# Designing a nanobody against PilZ

The target is the pilus assembly protein PilZ from Gammaproteobacteria.

Target sequence: MSVPGFYSLVLEDADSLSAAWLPFLEPGGLFVATRRDHFPGEEVVLLLQLPDGEKRSVAGSIAWISAEDLSGQPPGAGVALDGEEGQALAETIRRIVREAPSPAEALLARF

Starting nanobody, numbered sequentially along the chain: QVQLQESGGGLVQAGGSLRLSCAASGTIDDDDIMGWYRQAPGKQREWVAGILLSGLTSYADFVKGRFTISRDNAKNTVFLQMNSLKPEDTAVYYCNRIDAWTGKPIGPWGKGTQVTVSS

In silico complex, binder last:
């Protein structure tokens, strides 16, 4: 059972974080897969587990709603991060995505 | 195990106000959503509002700014301030702990506190 207005995301690694990350929103945003009805501007709360295991909670606002596409990808909503915690979280996410090792860098670290 | 006790219900005229309390007798995890639900006779229990330890909140659409959830961490208590009450708000109000990651209630439902709004 989900709790209305609260969303939990486990972002296991930089790839899953990057896939959910919406850099074009101010100060950034996250995509949430959901079939719940929402409207743009609606306030929600995100609970996140970041790749390092750190848990964060942040206020967000629905920026848009997307329907299930032709490939069967689930419907969802783009959530813009809000407030001082939203700013801090966006800075953290940008760092994680930028600092993730490339395949070449990961291979070199083994030597 | 955490025990929750609802209080503050009563009879009030339409347009009036009540403040409900949910006192906890144990440690609440940072990930717990402390939530208020209500159940009118013959209806299913429905979500009203929730709050995290961080202070972040969410409300059901029917609240429309009439209710405010808050918490006092020092007293381990969550409050529901209910203003502009309507007869359709008549119900038994329950609090519970919800695990944010599973979306499931953590403990059993209490007896609740009756709110009756006369027209």
């Amino acid at each position: 059972m989900s709790v209305p207005g609260f969303y939990s995301l486990v972002l296991e690694d930089a790839d899953s974080l990057s896939a959910a990350w919406l850099p074009f929103l101010e100060p950034g945003g996250l995509f949430v897969a959901t079939r719940r009805d929402h409207f743009p501007g609606e306030e929600v709360v995100l609970l996140l587990q970041l790749p390092d295991g750190e848990k964060r909670s942040v206020a967000g606002s629905i920026a848009w709603i997307s329907a299930e596409d032709l490939s069967g990808q689930p419907p969802g909503a783009g959530v813009a991060l809000d407030g001082e915690e939203g700013q801090a979280l966006a800075e953290t996410i940008r760092r994680i995505v930028r600092e993730a090792p490339s395949p070449a860098e990961a291979l070199l670290a083994r030597f | 195990q955490v025990q929750l006790q609802e209080s503050g219900g009563g009879l009030v005229q339409a347009g009036g106000s009540l403040r409900l309390s949910c006192a906890a007798s144990g440690t609440i995890d940072d990930d717990d959503i402390m939530g208020w639900y209500r159940q009118a006779p013959g209806k299913q229990r429905e979500w009203v509002a929730g709050i995290l330890l961080s202070g972040l909140t969410s409300y059901a659409d029917f609240v429309k700014g009439r209710f405010t959830i808050s918490r006092d961490n020092a007293k381990n208590t969550v409050f529901l301030q209910m203003n502009s009450l309507k007869p359709e708000d008549t119900a038994v109000y329950y609090c519970n702990r919800i695990d944010a990651w599973t979306g499931k209630p953590i403990g059993p439902w209490g007896k609740g506190t009756q709110v009756t709004v006369s027209s």

Nothing here rests on binding measurements; every structure and outcome is a computed prediction.

## Trial 1: L52Y/G103N

L52Y/G103N leaves the nanobody a stronger predicted binder. In CDR2, Leu52 lies against target Phe6 and Leu47, whereas the longer Tyr52 spans Leu47 and Ser57. In CDR3, Gly103 only grazes the target's N-terminal loop, but Asn103 rests on Ser2 and hydrogen-bonds to the backbone of Val3. Binder Ile33 also picks up Leu47 as binder Ala100 loses it.

Either swap could account for the gain. Both are carried into the baseline, the best design so far.

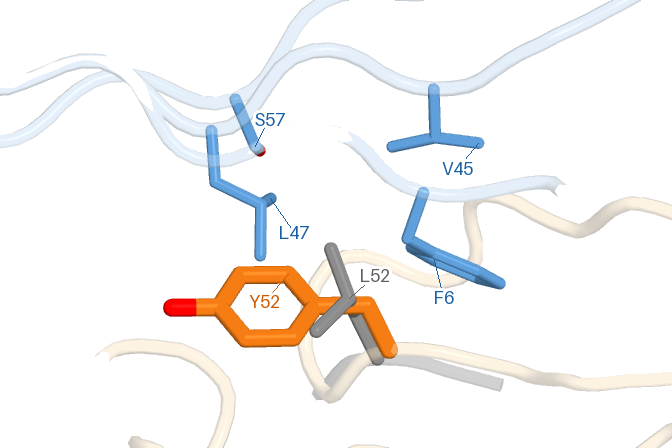
L52Y beside target Phe6, Val45, Leu47 and Ser57, with the old side chain gray, the new one orange and target residues blue. The close-ups each come from a single predicted structure, whose polar contacts are dashed; some don't hold up in repeat predictions, and the text doesn't count them.

## Trial 2: I33F/G50S/S58N

Seemingly, the I33F/G50S/S58N variant's predicted affinity is far below the baseline's, and it cannot be placed reliably on the target. All three positions face target Phe6. Ile33 in CDR1 nestles among Val3, Phe6 and Leu47, while in CDR2 Gly50 brushes Phe6 and Ser58 meets Gly5 and Phe6. Each swap adds bulk, so crowding is plausible, but we cannot single out a cause. The baseline stands.

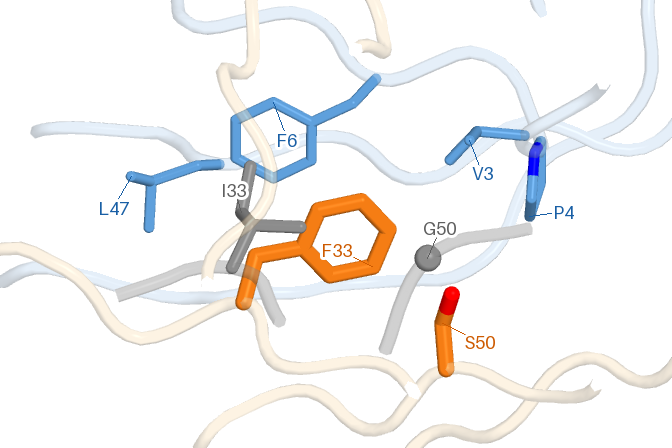
I33F and G50S near target Val3, Pro4, Phe6 and Leu47.

## Trial 3: Y52N/T57S/N103S

The predicted binding outlook for Y52N/T57S/N103S is likely neutral. Asn52 gives up the ring's contact with target Leu47 and hydrogen-bonds to target Ser57, while binder Ser54 loses its own bond to that serine. Binder position 57 stays at the fringe of target Phe6 and Val45, and Ser103 lacks the asparagine's bond to target Val3. Binder Trp47 gains Phe6 as Ile33 loses Leu47.

These changes may offset one another, and an aromatic ring at 52 seems dispensable. We keep the baseline.

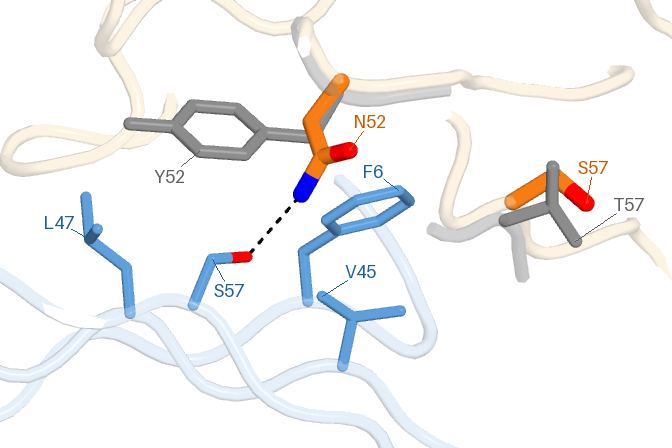
Y52N and T57S near target Phe6, Val45, Leu47 and Ser57.

## Trial 4: T57W/S58F

The T57W/S58F variant is predicted to be a far worse binder than the baseline, with no dependable bound structure. Binder Thr57 only skims target Phe6 and Val45, but its neighbor Ser58 sits directly against Gly5 and Phe6. Two large rings may be more than this part of CDR2 can hold. Neither is kept.

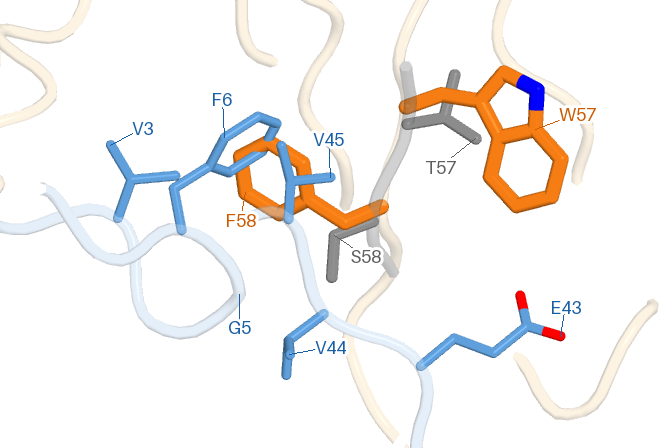
T57W and S58F laid onto the earlier design's pose, near target Gly5, Phe6, Glu43 and Val45.

## Trial 5: S58F

S58F alone leaves the nanobody a far weaker binder in the prediction, again without a credible binding mode. This swap is therefore enough to explain the previous result, and the effect of Trp57 remains unknown. A rigid, nonpolar ring probably fits poorly where a small hydroxyl group meets target Gly5 and Phe6. Ser58 stays in the baseline.

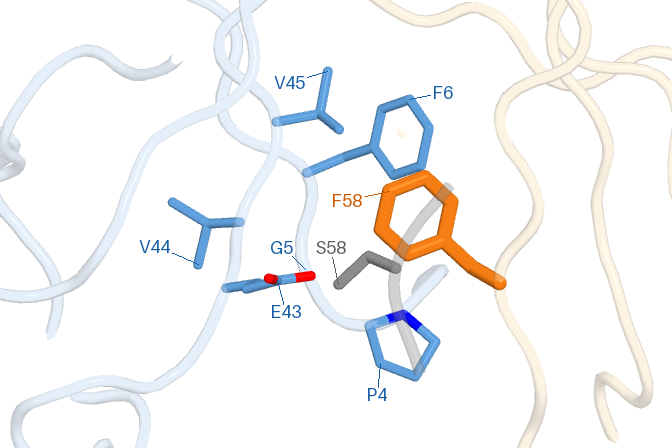
S58F beside target Pro4, Gly5, Phe6 and Glu43.

## Trial 6: P105G

The P105G variant's computed affinity seems about the same as the baseline's. Pro105 in CDR3 makes only a glancing contact with target Met1, and glycine makes no lasting one. Binder Asn103 also loses its hydrogen bond to the backbone of target Val3. Apparently neither that bond nor the proline's stiffness contributes much here. The baseline is unchanged.

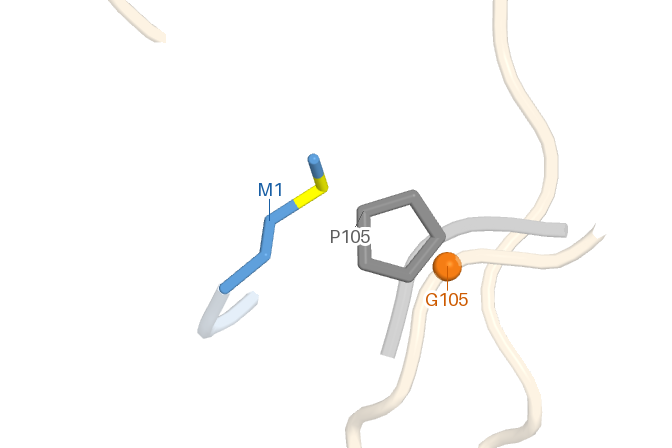
P105G near target Met1.

## Trial 7: D31G/S54V/L56D

For D31G/S54V/L56D, the predicted binding outlook is likely negative, and the variant's position on the target is uncertain. Each swap removes chemistry the baseline uses. Asp31 in CDR1 forms a salt bridge with target Lys55. In CDR2, Ser54 hydrogen-bonds to target Ser57, and Leu56 covers Val45, Ser57, Val58 and Ala59. Burying a carboxylate on that largely nonpolar strand surface should be costly, though any of the three could be responsible. All are discarded.

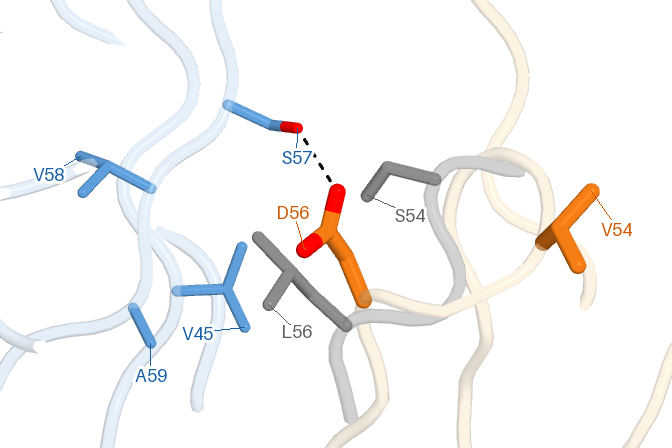
S54V and L56D near target Val45, Ser57, Val58 and Ala59.

## Trial 8: D31Q/N103R

Against PilZ, D31Q/N103R is a much worse predicted binder than the baseline, and no trustworthy complex emerges. Neutral glutamine cannot reproduce Asp31's salt bridge with target Lys55. Arg103 replaces a compact amide beside target Ser2 and Val3 with a long cation, in the neighborhood of target Arg36. Lost attraction and added repulsion are both reasonable explanations, and the baseline is retained.

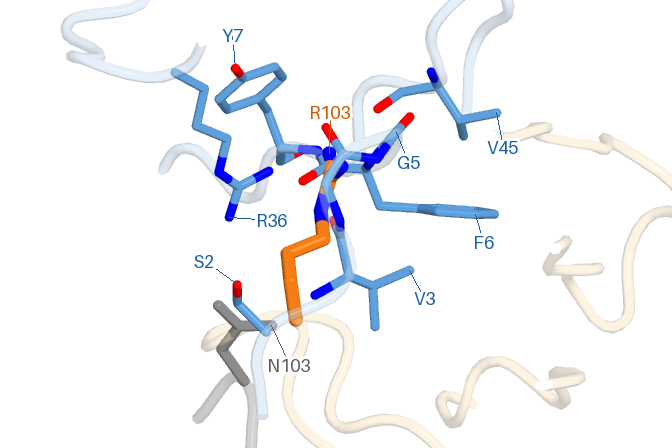
N103R laid onto the earlier design's pose, near target Ser2, Val3, Tyr7 and Arg36.

## Trial 9: I33T

I33T leaves the nanobody a far weaker predicted binder, one that settles into no clear orientation. Threonine keeps isoleucine's branching, but it is shorter and brings a hydroxyl to the hydrophobic cluster of target Val3, Phe6 and Leu47. Either the lost volume or the added polarity could matter. Ile33 remains.

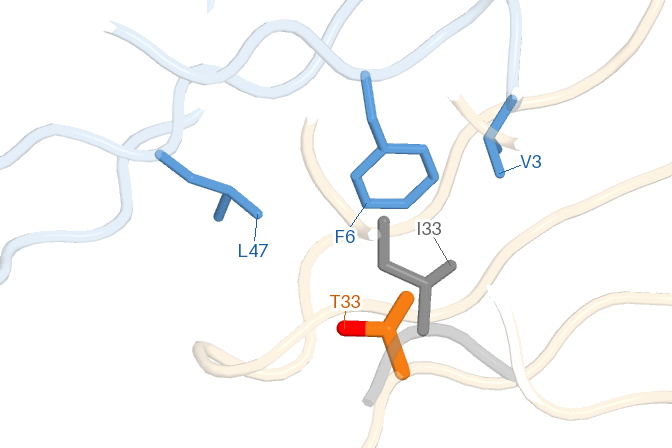
I33T laid onto the earlier design's pose, among target Val3, Phe6 and Leu47.

## Trial 10: N103D

Seemingly, the N103D variant's predicted affinity is higher than the baseline's. Aspartate is nearly the same shape as asparagine and keeps the contact with target Ser2. It gives up the hydrogen bond to the Val3 backbone and forms a salt bridge with target Arg36. Since this is a lone swap, we can reasonably infer that negative charge suits the site, which also fits the result with arginine in trial 8. Asp103 joins the baseline.

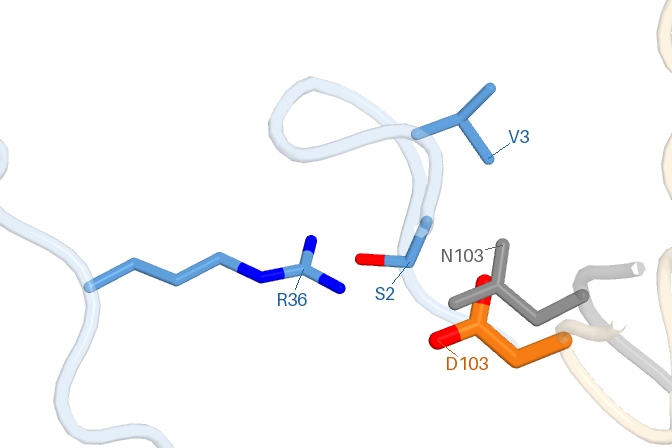
N103D beside target Ser2, Val3 and Arg36.

## Trial 11: S54V

The computed binding outlook for S54V is strongly negative, with no convincing placement on PilZ. Valine cannot make Ser54's hydrogen bond to target Ser57, and its branched side chain needs more room. That bond disappears without a net cost in trial 3, but there binder Asn52 supplies a substitute. An unpartnered target hydroxyl or simple crowding may explain the difference. This swap could also account for trial 7 by itself. We keep Ser54.

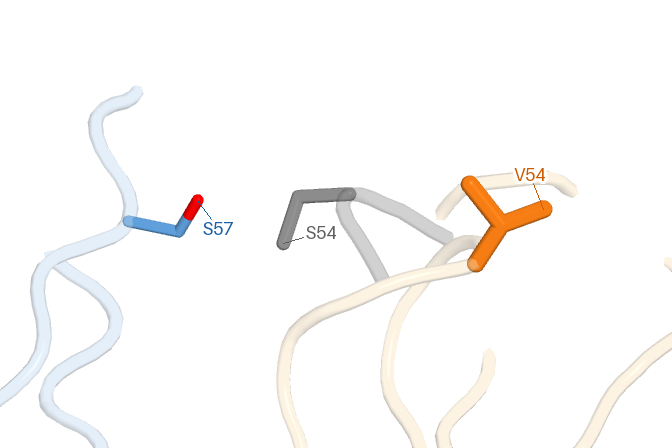
S54V laid onto the earlier design's pose, next to target Ser57.

## Trial 12: I33V

The I33V variant is modelled as a far worse binder than the baseline, and its bound arrangement is unresolved. Valine is nonpolar and branched like isoleucine, only one carbon shorter. Polarity alone therefore seems insufficient to explain the threonine result. The full reach of Ile33 is probably needed to fill the space between target Val3, Phe6 and Leu47, and the baseline keeps it.

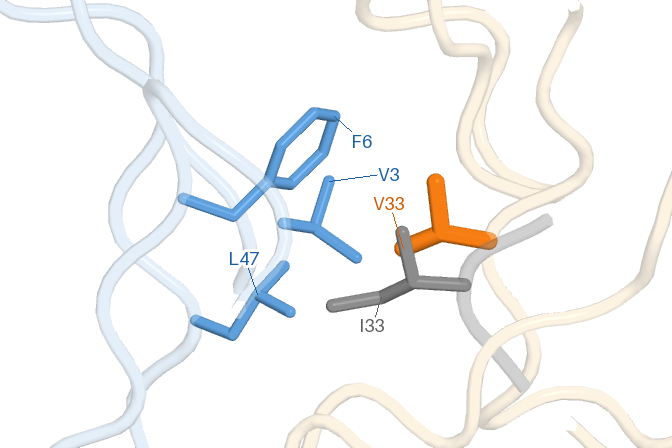
I33V among target Val3, Phe6 and Leu47.

## Trial 13: D30E/T57A

D30E/T57A leaves the nanobody about as good a binder as the baseline, by prediction. Asp30 in CDR1 has no stable partner on the target, and the longer Glu30 just reaches Lys55 without forming a salt bridge. Binder Ala57, like threonine, only brushes target Phe6 and Val45. Both positions look peripheral enough to tolerate modest changes. Neither swap is adopted.

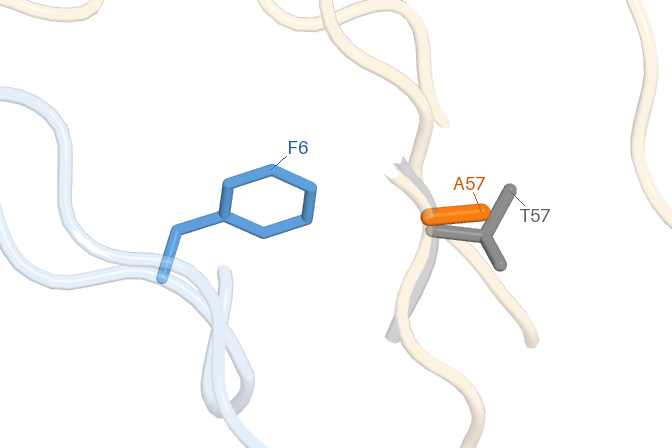
T57A near target Phe6.

## Trial 14: S58N/A100P/D103N

The S58N/A100P/D103N variant's predicted affinity appears far lower than the baseline's, and no reliable complex is found. In the baseline, Ser58 hydrogen-bonds to the backbone of target Gly5, and Ala100 in CDR3 uses its own backbone to bond with target Ser8. Proline has no backbone NH and restricts the loop's shape, which makes it a natural suspect. D103N also undoes the salt bridge to target Arg36. The effect of Asn58 cannot be separated from these, and the baseline stays.

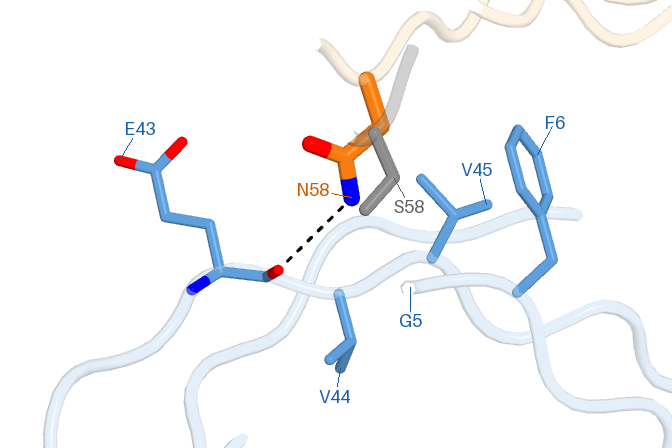
S58N near target Gly5, Phe6, Glu43 and Val45.

## Trial 15: P105I

For P105I, the predicted binding outlook is likely positive. Where proline merely grazes target Met1, isoleucine lies against Ser2. Binder Ile98 now reaches Ser2 as well, and Asp103 gains a backbone hydrogen bond to it, although framework Tyr37 loses its contact with Met1.

Recall that glycine here makes little difference. The gain therefore probably comes from the larger side chain helping CDR3 close around the target's N-terminus, more than from removing proline. Ile105 enters the baseline.

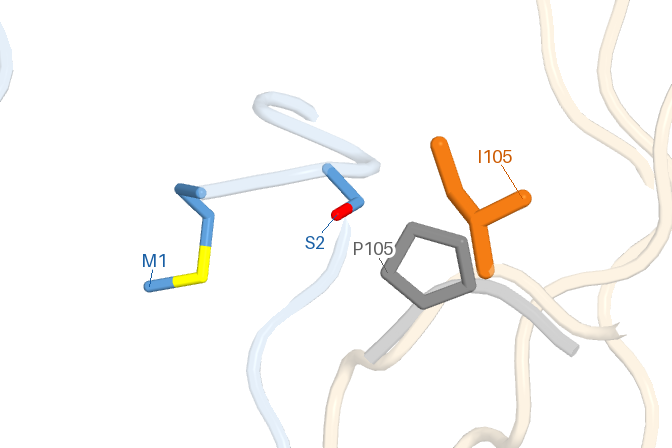
P105I beside target Met1 and Ser2.

## Trial 16: I98L

Toward PilZ, the I98L variant is a far worse predicted binder than the baseline. Ile98 in CDR3 presses against target Ser2 and Val3, while leucine, the same size but branched one carbon farther out, only skims Pro4. Binder Ile33 loses Val3, and Tyr37 and Asp103 lose hydrogen bonds to Ser2. Binder Asp61 also ends up near target Glu43's neighbor, the like-charged Glu42.

These linked losses suggest that the shape of Ile98 holds the target's N-terminal loop in place for other residues. It is retained.

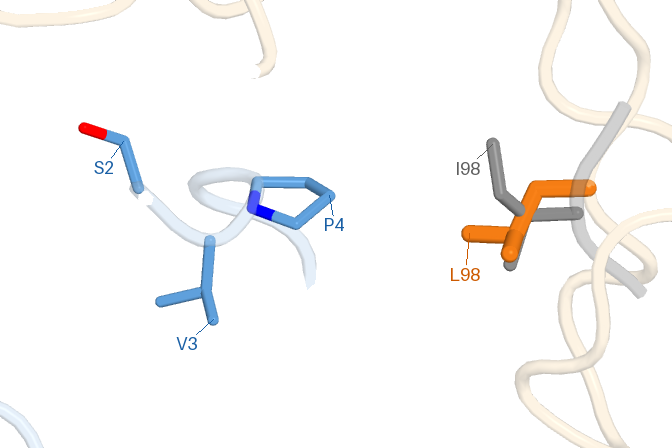
I98L near target Ser2, Val3 and Pro4.

## Trial 17: I33M

I33M leaves the nanobody a much weaker predicted binder, lacking a well-defined position on the target. Methionine is hydrophobic and long enough to span target Val3, Phe6 and Leu47, but it is unbranched and flexible. Taken with the threonine and valine results, this suggests the site needs both the size and the shape of isoleucine. The baseline holds.

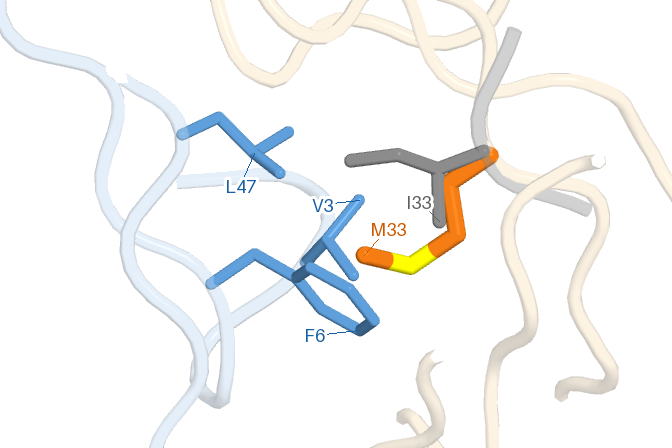
I33M laid onto the earlier design's pose, among target Val3, Phe6 and Leu47.

## Trial 18: D32Y/L53A/S58N

Seemingly, the computed affinity of D32Y/L53A/S58N exceeds the baseline's. Position 32 in CDR1 and position 53 in CDR2 have no persistent target contact before or after. Asn58 preserves the serine's contact with target Phe6 and its hydrogen bond to the Gly5 backbone, and the longer amide also bonds to the backbone of Glu43. Binder Trp47 shifts from Gly5 to Phe6, and Trp101 loses target Val10.

The added bond is an appealing explanation, but Asn58 is never tested alone, and the other swaps could act through loop shape. Its presence in trials 2 and 14 shows how a combination can obscure an individual swap. All three are carried forward.

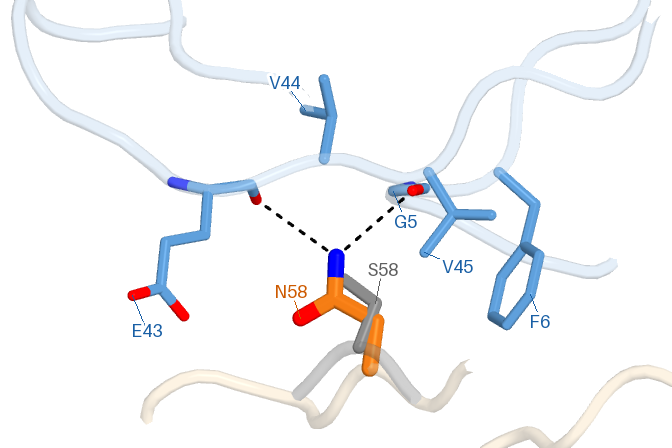
S58N with target Gly5, Phe6, Glu43 and Val44.

## Trial 19: G50T

The predicted binding outlook for G50T is strongly negative, and the variant cannot be positioned with any assurance. Gly50 lies just within reach of target Phe6, so its value may be the room it leaves for that ring. Threonine would intrude on this space, as serine may in trial 2. Gly50 stays.

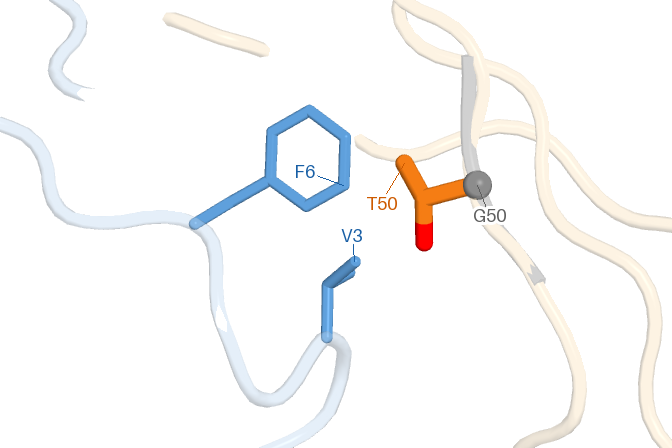
G50T laid onto the earlier design's pose, near target Val3 and Phe6.

## What PilZ wants from a binder

The best design overall comes from trial 18 and carries D32Y/L52Y/L53A/S58N/G103D/P105I. It is predicted to bind far better than the starting nanobody, with moderate confidence in the modelled interface.

Final sequence: QVQLQESGGGLVQAGGSLRLSCAASGTIDDDYIMGWYRQAPGKQREWVAGIYASGLTNYADFVKGRFTISRDNAKNTVFLQMNSLKPEDTAVYYCNRIDAWTDKIIGPWGKGTQVTVSS

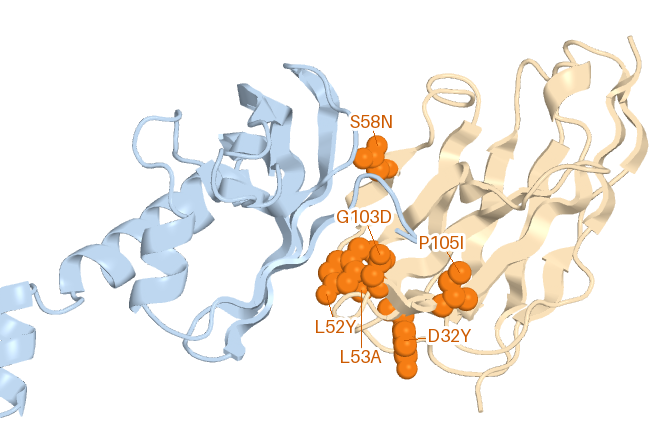
The final complex, with the target pale blue, the binder pale orange and side chains that differ from the start shown as orange spheres.

The predictions favor a precise hydrophobic fit around target Val3, Phe6 and Leu47. Binder Ile33 and Ile98 supply it, alongside framework Trp47, while Gly50 appears to leave room for Phe6. Even conservative replacements of these isoleucines fare badly.

Along the target's strands, the favored design sets binder Tyr52 against Leu47 and Ser57, Leu56 over Val45 and Val58, and Trp101 across Ser8, Leu47 to Gln49, and Lys55, though the tryptophan is never varied. Compact polar groups complete this surface. Binder Ser54 bonds to target Ser57, Asn58 to the backbone of Gly5 and Glu43, and the Ala100 backbone to Ser8, while Asp31 pairs with Lys55.

At the target's N-terminus, the predictions favor binder Asp103 and Ile105. The final model shows both engaging Ser2, as does Tyr37, but no longer shows the Arg36 salt bridge, so that pairing is uncertain.

The swaps to avoid are other side chains at binder positions 33 and 98, added bulk at 50, valine at 54 and phenylalanine at 58. Losing the charge at 31, or introducing Asp56, Pro100 or Arg103, also looks unfavorable, though that evidence comes only from combined swaps.